Scientist: The target is large ribosomal subunit protein uL5: MSQQLQVQHDMKKISVDKVVINIGVGKSGEPIEKAKKALLELTGQQPAVRGAKKTVRDFGIHKGEPIGVVVTLRRDPAIEFLKRVIAAKKNVLKSSSFDNYGNISLGIHEHIDIPGTKYNPEIGIFGMDVNIVLSRPGYRIARKSRKSAKIGKAHRINKDDAVAFFRQEYGVEVE

The starting minibinder is: DDDEFEEYFDRKGVGALFRRKKRKFEEKAEEAREKKGMSFDEIFSEEFFREFLIFLLMYFDDDDVIRFFRDLRRKWRRR

Predicted complex (target, then binder):
Amino acid sequence: MSQQLQVQHDMKKISVDKVVINIGVGKSGEPIEKAKKALLELTGQQPAVRGAKKTVRDFGIHKGEPIGVVVTLRRDPAIEFLKRVIAAKKNVLKSSSFDNYGNISLGIHEHIDIPGTKYNPEIGIFGMDVNIVLSRPGYRIARKSRKSAKIGKAHRINKDDAVAFFRQEYGVEVE
Amino acid sequence: DDDEFEEYFDRKGVGALFRRKKRKFEEKAEEAREKKGMSFDEIFSEEFFREFLIFLLMYFDDDDVIRFFRDLRRKWRRR
């Protein structure tokens, strides 16, 4: 193996940028509070509550209505949680979970399937969406506030790149 | 205009989730149109619409949600 091939891999090395965990609840009160507690216990980070900012009468939504909860994990916490989610999926991911932009969204039907999670009868059982954002060196330019800055097509993470990354880094099977 | 919505959700880290939920919504909406003869406005009462609306409201400003569905209604009528 030449050192040039090794260097080229490092320059195109894919890494996990962040993991975004999303619970849509659609109801205020006890259900939203239980969802907050579930995410806090799962991740160790206080989740943000999302709610409607004004009444949208055509759609039956009222101002101030809590809609769901979100937590964003970065760096080591994101990697640690991702490994737990992969274990909950028994190391098998569906190819349909990957998009053509190198992003992944995994559904978890019961959060207690995630290793290290204990059933809490006061909280109950929640489903959630776990979203993994991948990045390469240079991706930061595309994420600045200026929308016109785009990553060149050859530098973009595509579906095949993301699948290969997960196979190599986490030993998953992709069906 | 679809690119702007997708870029927004990508910046929020939920682009793949948005694409999946939008695809499921569109599939159910088309089924409702073809098999039940539902108009676009009639789907507002369906559970699959409310599920998609809840997701959008977690990330969009309420004005953006209104614009998104108004544009979708316009596309629906042109078919």

Colleague: All structures and binding outcomes here are computed predictions, not measurements.

Scientist: What happens in the first trial, binder Asp62 to Tyr in helix 5?

Colleague: It is expected to reduce affinity. Asp62 hydrogen-bonds to the backbone of target Lys53 and Lys54, whereas tyrosine only rests against target Lys54 and Val56. The ring probably cannot replace a carboxylate that accepts backbone hydrogen bonds.

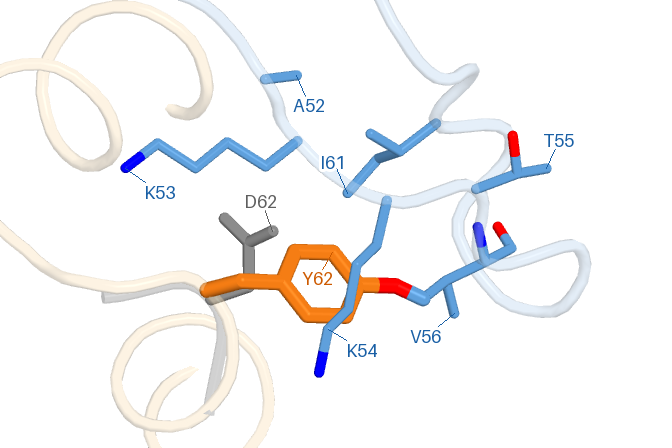
Binder Asp62 to Tyr, with the old side chain gray, the new one orange, and target residues, including Lys53, Lys54 and Val56, blue. Dashes in these pictures mark polar contacts in a single prediction; the text follows the consensus of the predictions, so the two can differ.

Scientist: What about Asp62 to Glu with Phe69 to Leu, both in helix 5?

Colleague: This pair is expected to enhance affinity and becomes the baseline. Glu62 keeps the charge but reaches farther, trading the backbone bonds for a salt bridge to target Lys63. Leu69 gives up the ring's contact with target Phe59, while binder Leu57 gains a backbone hydrogen bond to target Lys53. Neither substitution can be credited alone.

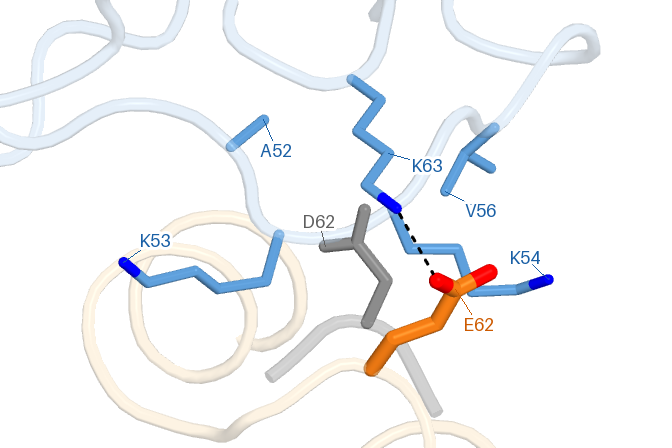
Binder Asp62 to Glu beside target Lys53, Lys54 and Lys63.

Scientist: And Ile43 to Leu, in helix 3?

Colleague: A large reduction in affinity is expected. Neither side chain has a lasting contact with the target, yet the binder shifts, separating its Val14 from target Val20 and its Leu17 from target Asn22. Different branching might disturb the binder's internal packing, but the contacts at position 43 offer no explanation.

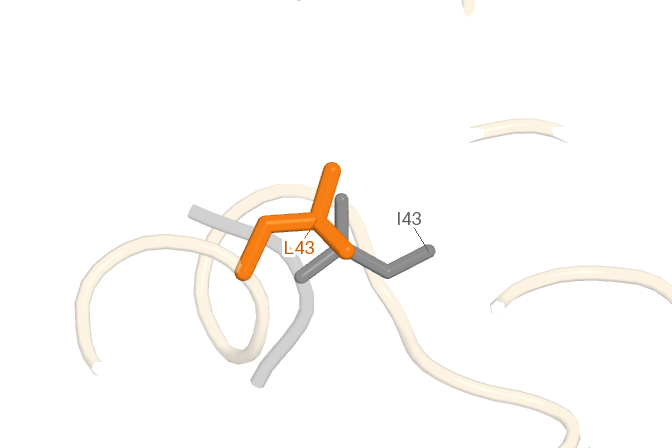
Binder Ile43 to Leu, with the old binder overlaid on the new pose and no target residue near enough to draw.

Scientist: How does Val14 to Gly fare, in the loop after helix 1?

Colleague: It is expected to reduce affinity. Valine lies against target Val20, a contact that glycine loses. The binder moves, and its Ala16 leaves target Asn103, Ile104 and Ser105, suggesting that a small hydrophobic anchor has gone without adequate replacement.

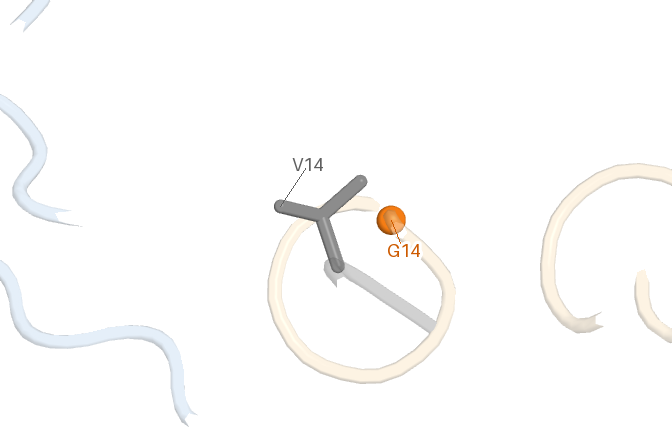
Binder Val14 to Gly, with the old binder overlaid on the new pose and no target residue within drawing range.

Scientist: Suppose Val14 to Gly comes with Tyr59 to Gln, in helix 4?

Colleague: Together they are expected to enhance affinity, and both join the baseline. Tyr59 hydrogen-bonds to target Asn22; in a shifted pose, the slimmer glutamine bonds to target Asn131. Gly14 only grazes the surface, while binder Glu7 gains a hydrogen bond to target Tyr101. Comparison with the previous trial shows that Gln59 helps when Gly14 is present, though its effect alone is unknown.

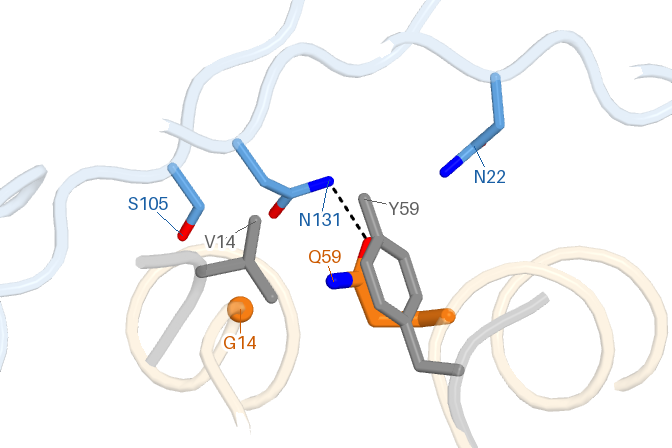
Binder Tyr59 to Gln and Val14 to Gly near target Asn22, Ser105 and Asn131, with the old binder overlaid on the new pose.

Scientist: What about Ile54 to Leu in helix 4, with Leu69 to Phe?

Colleague: Predicted affinity falls. Ile54 sits on target Gly24 and Gly26, whereas leucine meets target Gly26 and Ile67. Leu69 touches target Phe59 in this baseline, as does its replacement. Isoleucine's branching may better fit the backbone that the glycines leave exposed, but the two effects are not separated.

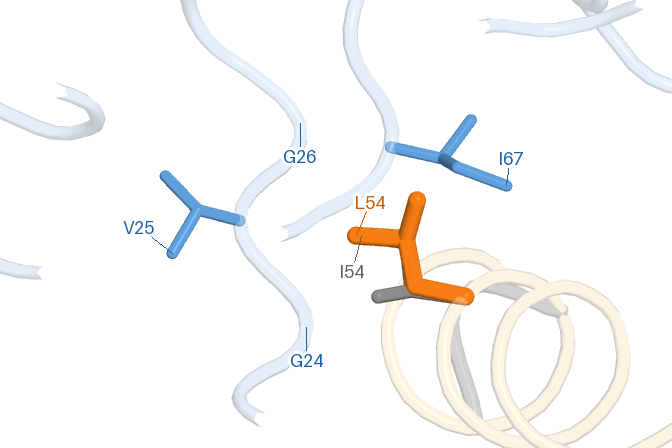
Binder Ile54 to Leu beside target Gly24, Gly26 and Ile67.

Scientist: And Gly14 to Val with Leu69 to Phe?

Colleague: That is expected to reduce affinity. Position 14 still only brushes the target, and position 69 still meets target Phe59. Elsewhere, hydrogen bonds disappear between binder Gln59 and target Asn131, binder Arg50 and target Gly60, and binder Glu62 and target Lys54. The added bulk may act indirectly.

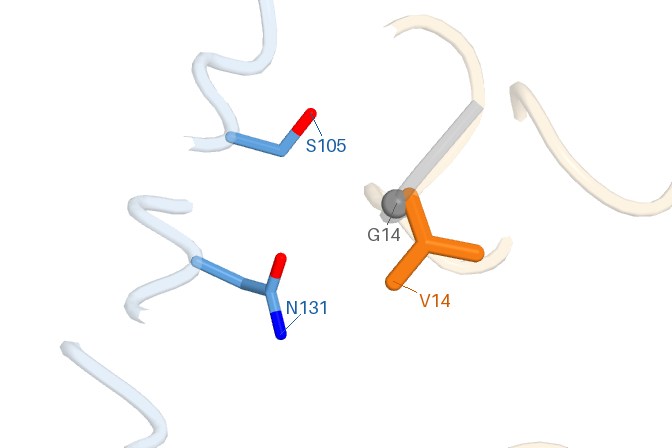
Binder Gly14 to Val near target Ser105 and Asn131.

Scientist: What does Ala16 to Tyr in helix 2 do alongside Glu62 to Val?

Colleague: The pair is expected to reduce affinity sharply. Ala16 nestles against target Ser97 and bonds through its backbone to target Ser105; tyrosine contacts target Lys94 instead. Glu62, which in this baseline hydrogen-bonds to the backbone of target Lys53 and Lys54, gives way to a side chain incapable of such bonds. Crowding at one site and lost polarity at the other could both contribute.

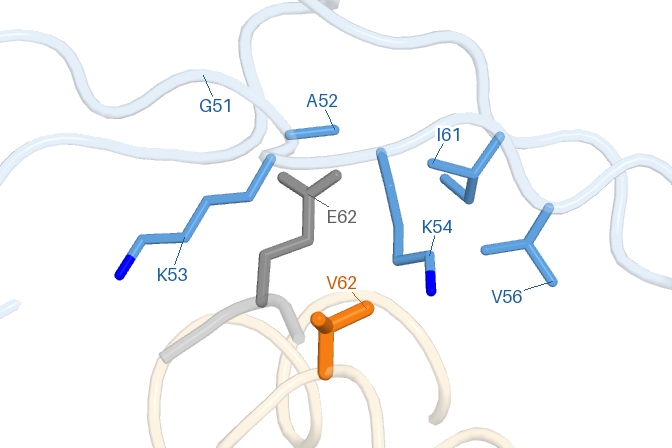
Binder Glu62 to Val beside target Ala52, Lys53 and Lys54.

Scientist: How about Phe55 to Ile in helix 4 and Ile66 to Trp in helix 5?

Colleague: Affinity is expected to drop. Phe55 leans on target Asp129, which isoleucine scarcely reaches. Position 66 moves from target Lys54 and Val56 to target Val56, Phe59 and Ile61. That broader hydrophobic coverage apparently fails to offset the losses, which include binder Asp10's backbone bond to target Asn103.

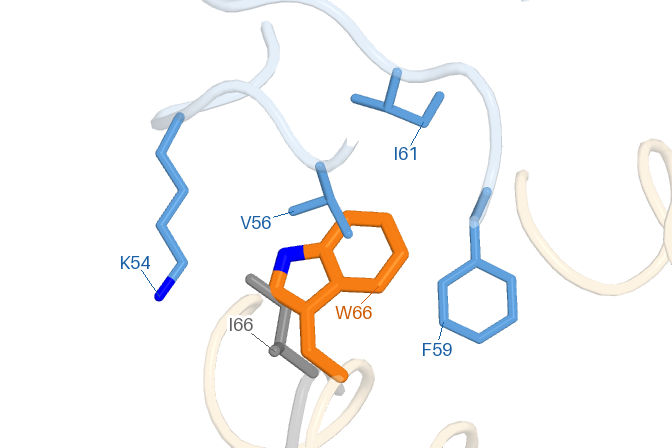
Binder Ile66 to Trp among target Lys54, Val56, Phe59 and Ile61.

Scientist: And Phe60 to Tyr, in the loop after helix 4, with Leu69 to Phe?

Colleague: Predicted affinity is about the same, so the baseline stays. Phe60 hardly meets target Arg50, and tyrosine finds no steady partner. Position 69 keeps its contact with target Phe59. This hints that Phe69 is tolerated, and that its companions may explain the earlier declines.

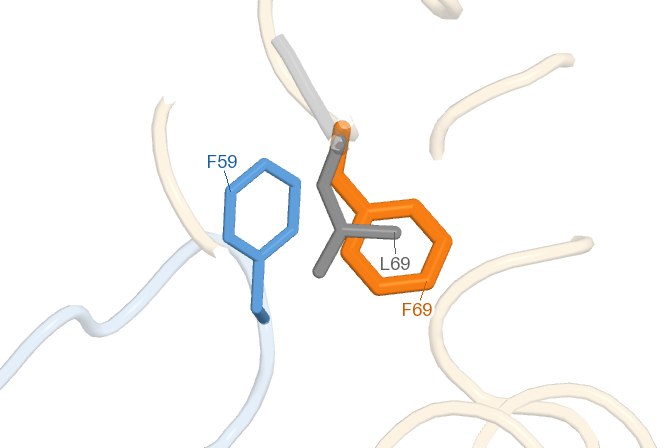
Binder Leu69 to Phe beside target Phe59.

Scientist: What comes of Leu17 to Tyr in helix 2, with Arg70 to Trp in helix 5?

Colleague: They are expected to reduce affinity. Tyrosine adds a hydrogen bond to target Asp129 but loses leucine's backbone bond to target Ser105 and its packing with target Leu106. Trp70 keeps arginine's contact with target Phe59 and adds target Asp58, though it removes a positive charge near that acid. Either change could be responsible.

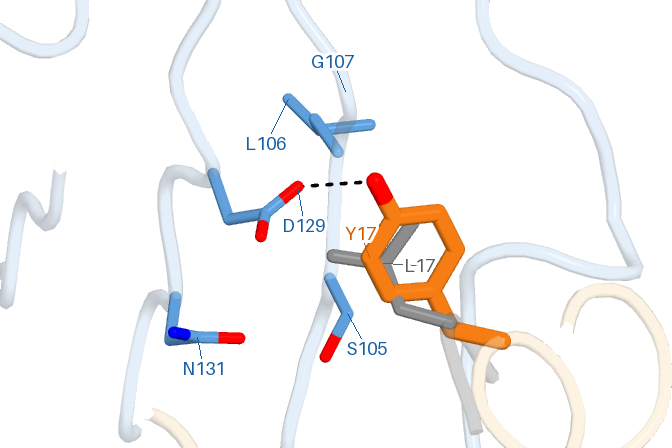
Binder Leu17 to Tyr near target Ser105, Leu106 and Asp129.

Scientist: What about Glu7 to Trp in helix 1, plus Gln59 to Trp?

Colleague: A steep loss of affinity is expected. Position 7 abandons its hydrogen bond to target Tyr101 and settles against target Tyr139, Ala142, Ile151 and Arg156. Position 59 switches its hydrogen bond from target Asn131 to target Asn22. The binder is repositioned, perhaps because the earlier arrangement cannot accommodate one or both bulky rings.

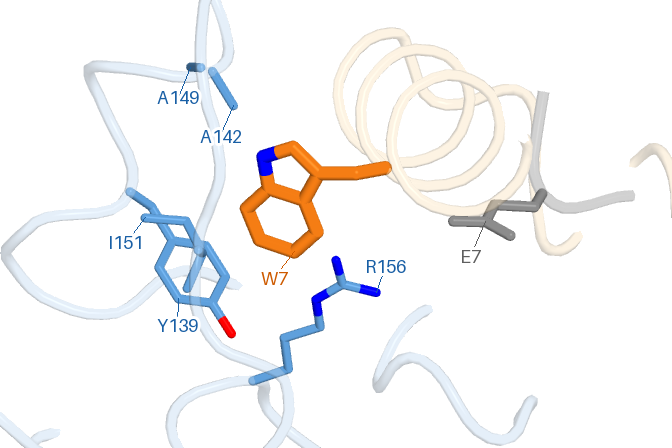
Binder Glu7 to Trp near target Tyr139, Ala142, Ile151 and Arg156, with the old binder overlaid on the new pose.

Scientist: And Asp10 to Ala, also in helix 1?

Colleague: Affinity is expected to hold steady, and Asp10 stays. Alanine removes a negative charge close to target Asp99 and still touches target Tyr101, but loses packing with that aspartate and a backbone bond to target Asn103. Relieved repulsion and lost contacts may cancel.

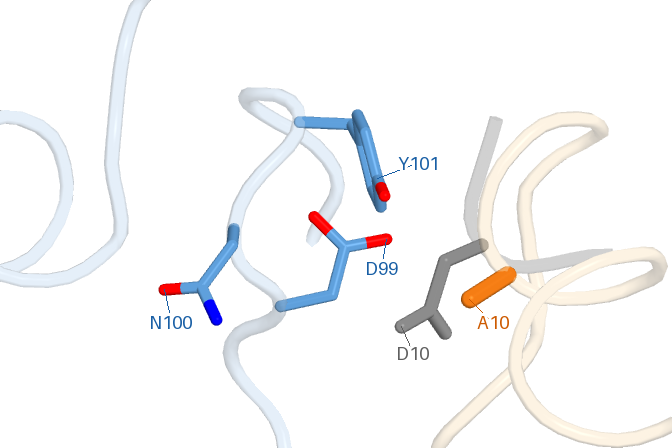
Binder Asp10 to Ala beside target Asp99, Asn100 and Tyr101.

Scientist: How does Phe44 to Ala, in helix 3, turn out?

Colleague: It is expected to enhance affinity and is carried into the baseline. Phenylalanine presses against target Phe59, whereas alanine only skims target Asp58. No new contact explains the gain. Several other binder side chains surround target Phe59, so removing one ring might ease crowding.

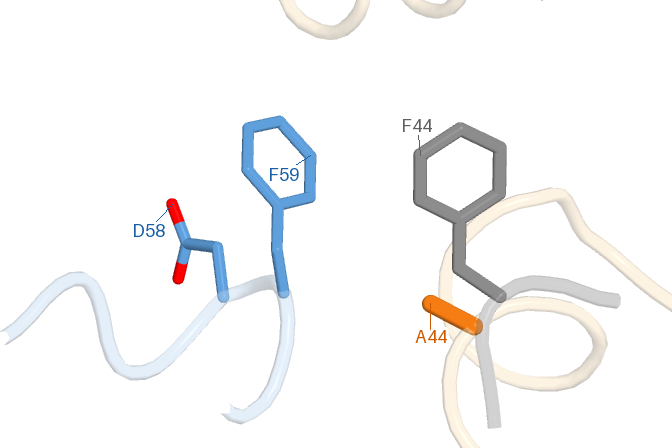
Binder Phe44 to Ala near target Asp58 and Phe59.

Scientist: What about Leu69 to Phe with Arg70 to Glu?

Colleague: This is expected to reduce affinity greatly. Both positions still contact target Phe59, but binder Glu7 loses its hold on target Tyr101. A negative charge near target Asp58 may be unfavorable, although the trial does not isolate the charge reversal.

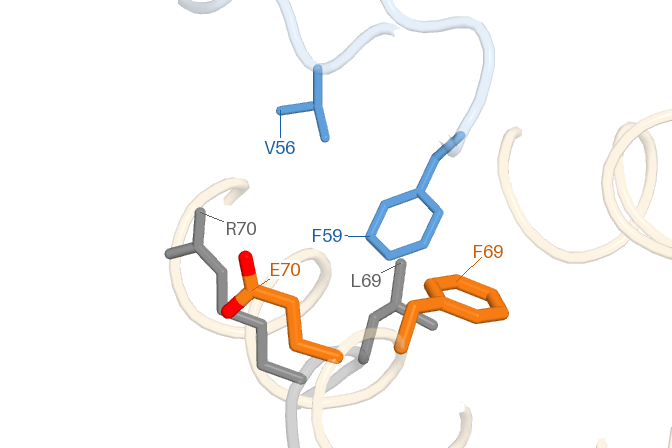
Binder Arg70 to Glu and Leu69 to Phe beside target Val56 and Phe59.

Scientist: And Arg11 to Ile, in helix 1?

Colleague: Little change in affinity is predicted, and the baseline stands. Both side chains lie against target Tyr101, suggesting that nonpolar contact with the ring matters more here than charge.

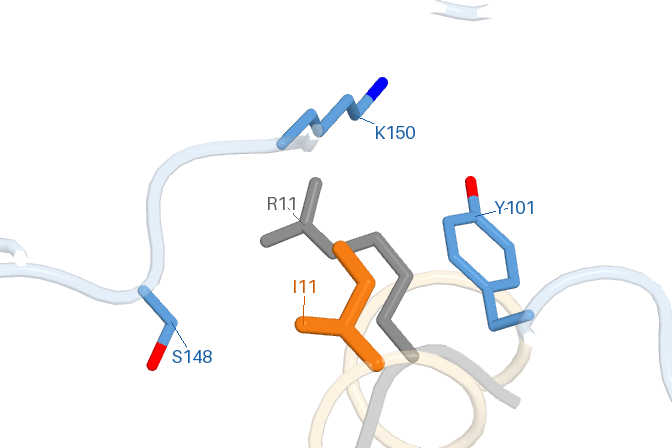
Binder Arg11 to Ile near target Tyr101, Ser148 and Lys150.

Scientist: What happens with Asp10 to Glu and Leu69 to Phe?

Colleague: Reduced affinity is expected. Glu10 lacks aspartate's backbone bond to target Asn103 and makes only glancing contact with target Asp99 and Tyr101, while position 69 remains on target Phe59. Binder Ala16 and Leu17 also lose their backbone bonds to target Ser105, a plausible cost that cannot be assigned to either substitution.

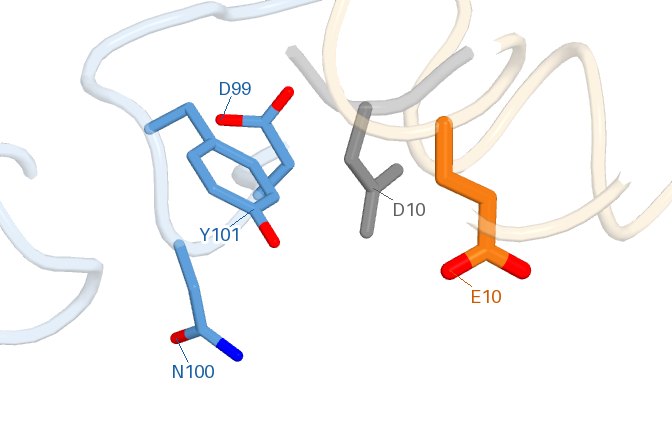
Binder Asp10 to Glu beside target Asp99, Asn100 and Tyr101.

Scientist: And the loop substitutions Gly14 to Ala and Phe60 to Tyr?

Colleague: They are expected to leave affinity essentially unchanged, and neither is kept. Alanine, like glycine, just brushes target Asp99, Ser105 and Asn131. Position 60 now bonds to target Arg50 through its backbone with either ring, which may be why the added hydroxyl seems to matter little.

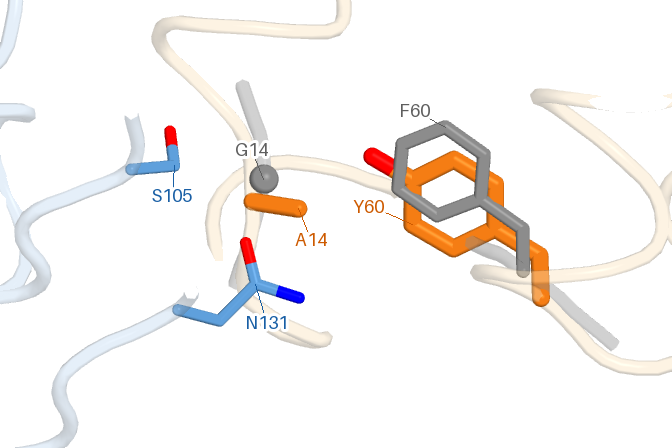
Binder Gly14 to Ala and Phe60 to Tyr, with target Ser105 and Asn131.

Scientist: Which design comes out best overall?

Colleague: The one carrying Val14 to Gly, Phe44 to Ala, Tyr59 to Gln, Asp62 to Glu and Phe69 to Leu. Its interface is confidently modelled, and its expected affinity is far above the starting design's.

Its sequence is: DDDEFEEYFDRKGGGALFRRKKRKFEEKAEEAREKKGMSFDEIASEEFFREFLIFLLMQFDEDDVIRFLRDLRRKWRRR

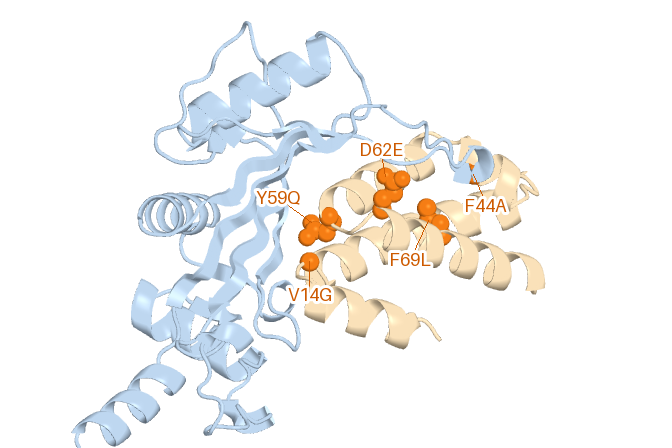
The whole final complex, with the target pale blue, the binder pale orange, and side chains that differ from the start as orange spheres.

Scientist: So what does this target want from a binder?

Colleague: The predictions favor a hydrophobic center with polar anchors around it. Binder Leu53, Ile54, Leu57 and Met58 cover the target surface around Gly24, Gly26, Ile61 and Ile67, though only Ile54 is varied here. Binder Phe49, Leu69, Arg70 and Arg73 surround target Phe59, with the last also pairing with target Asp58. Nearby, at binder position 44, a small side chain is preferred to another ring.

For the anchors, the predictions favor an acid at binder position 62, facing the backbone of target Lys53 and Lys54, and glutamine at 59, facing target Asn131, combined with glycine or perhaps alanine at 14. Binder Ala16 and Leu17 bring their backbone to target Ser105, and binder Glu7 bonds to target Tyr101. Binder positions 10, 11 and 60 tolerate some change.

They disfavor leucine at 43, tyrosine at 62, and glycine at 14 while 59 is still tyrosine. Paired substitutions also caution against valine at 62, an acid at 70, and large aromatics at 7, 16, 17, 66 or 70. Across these designs, added bulk is generally not predicted to repay the loss of well-placed hydrogen bonds.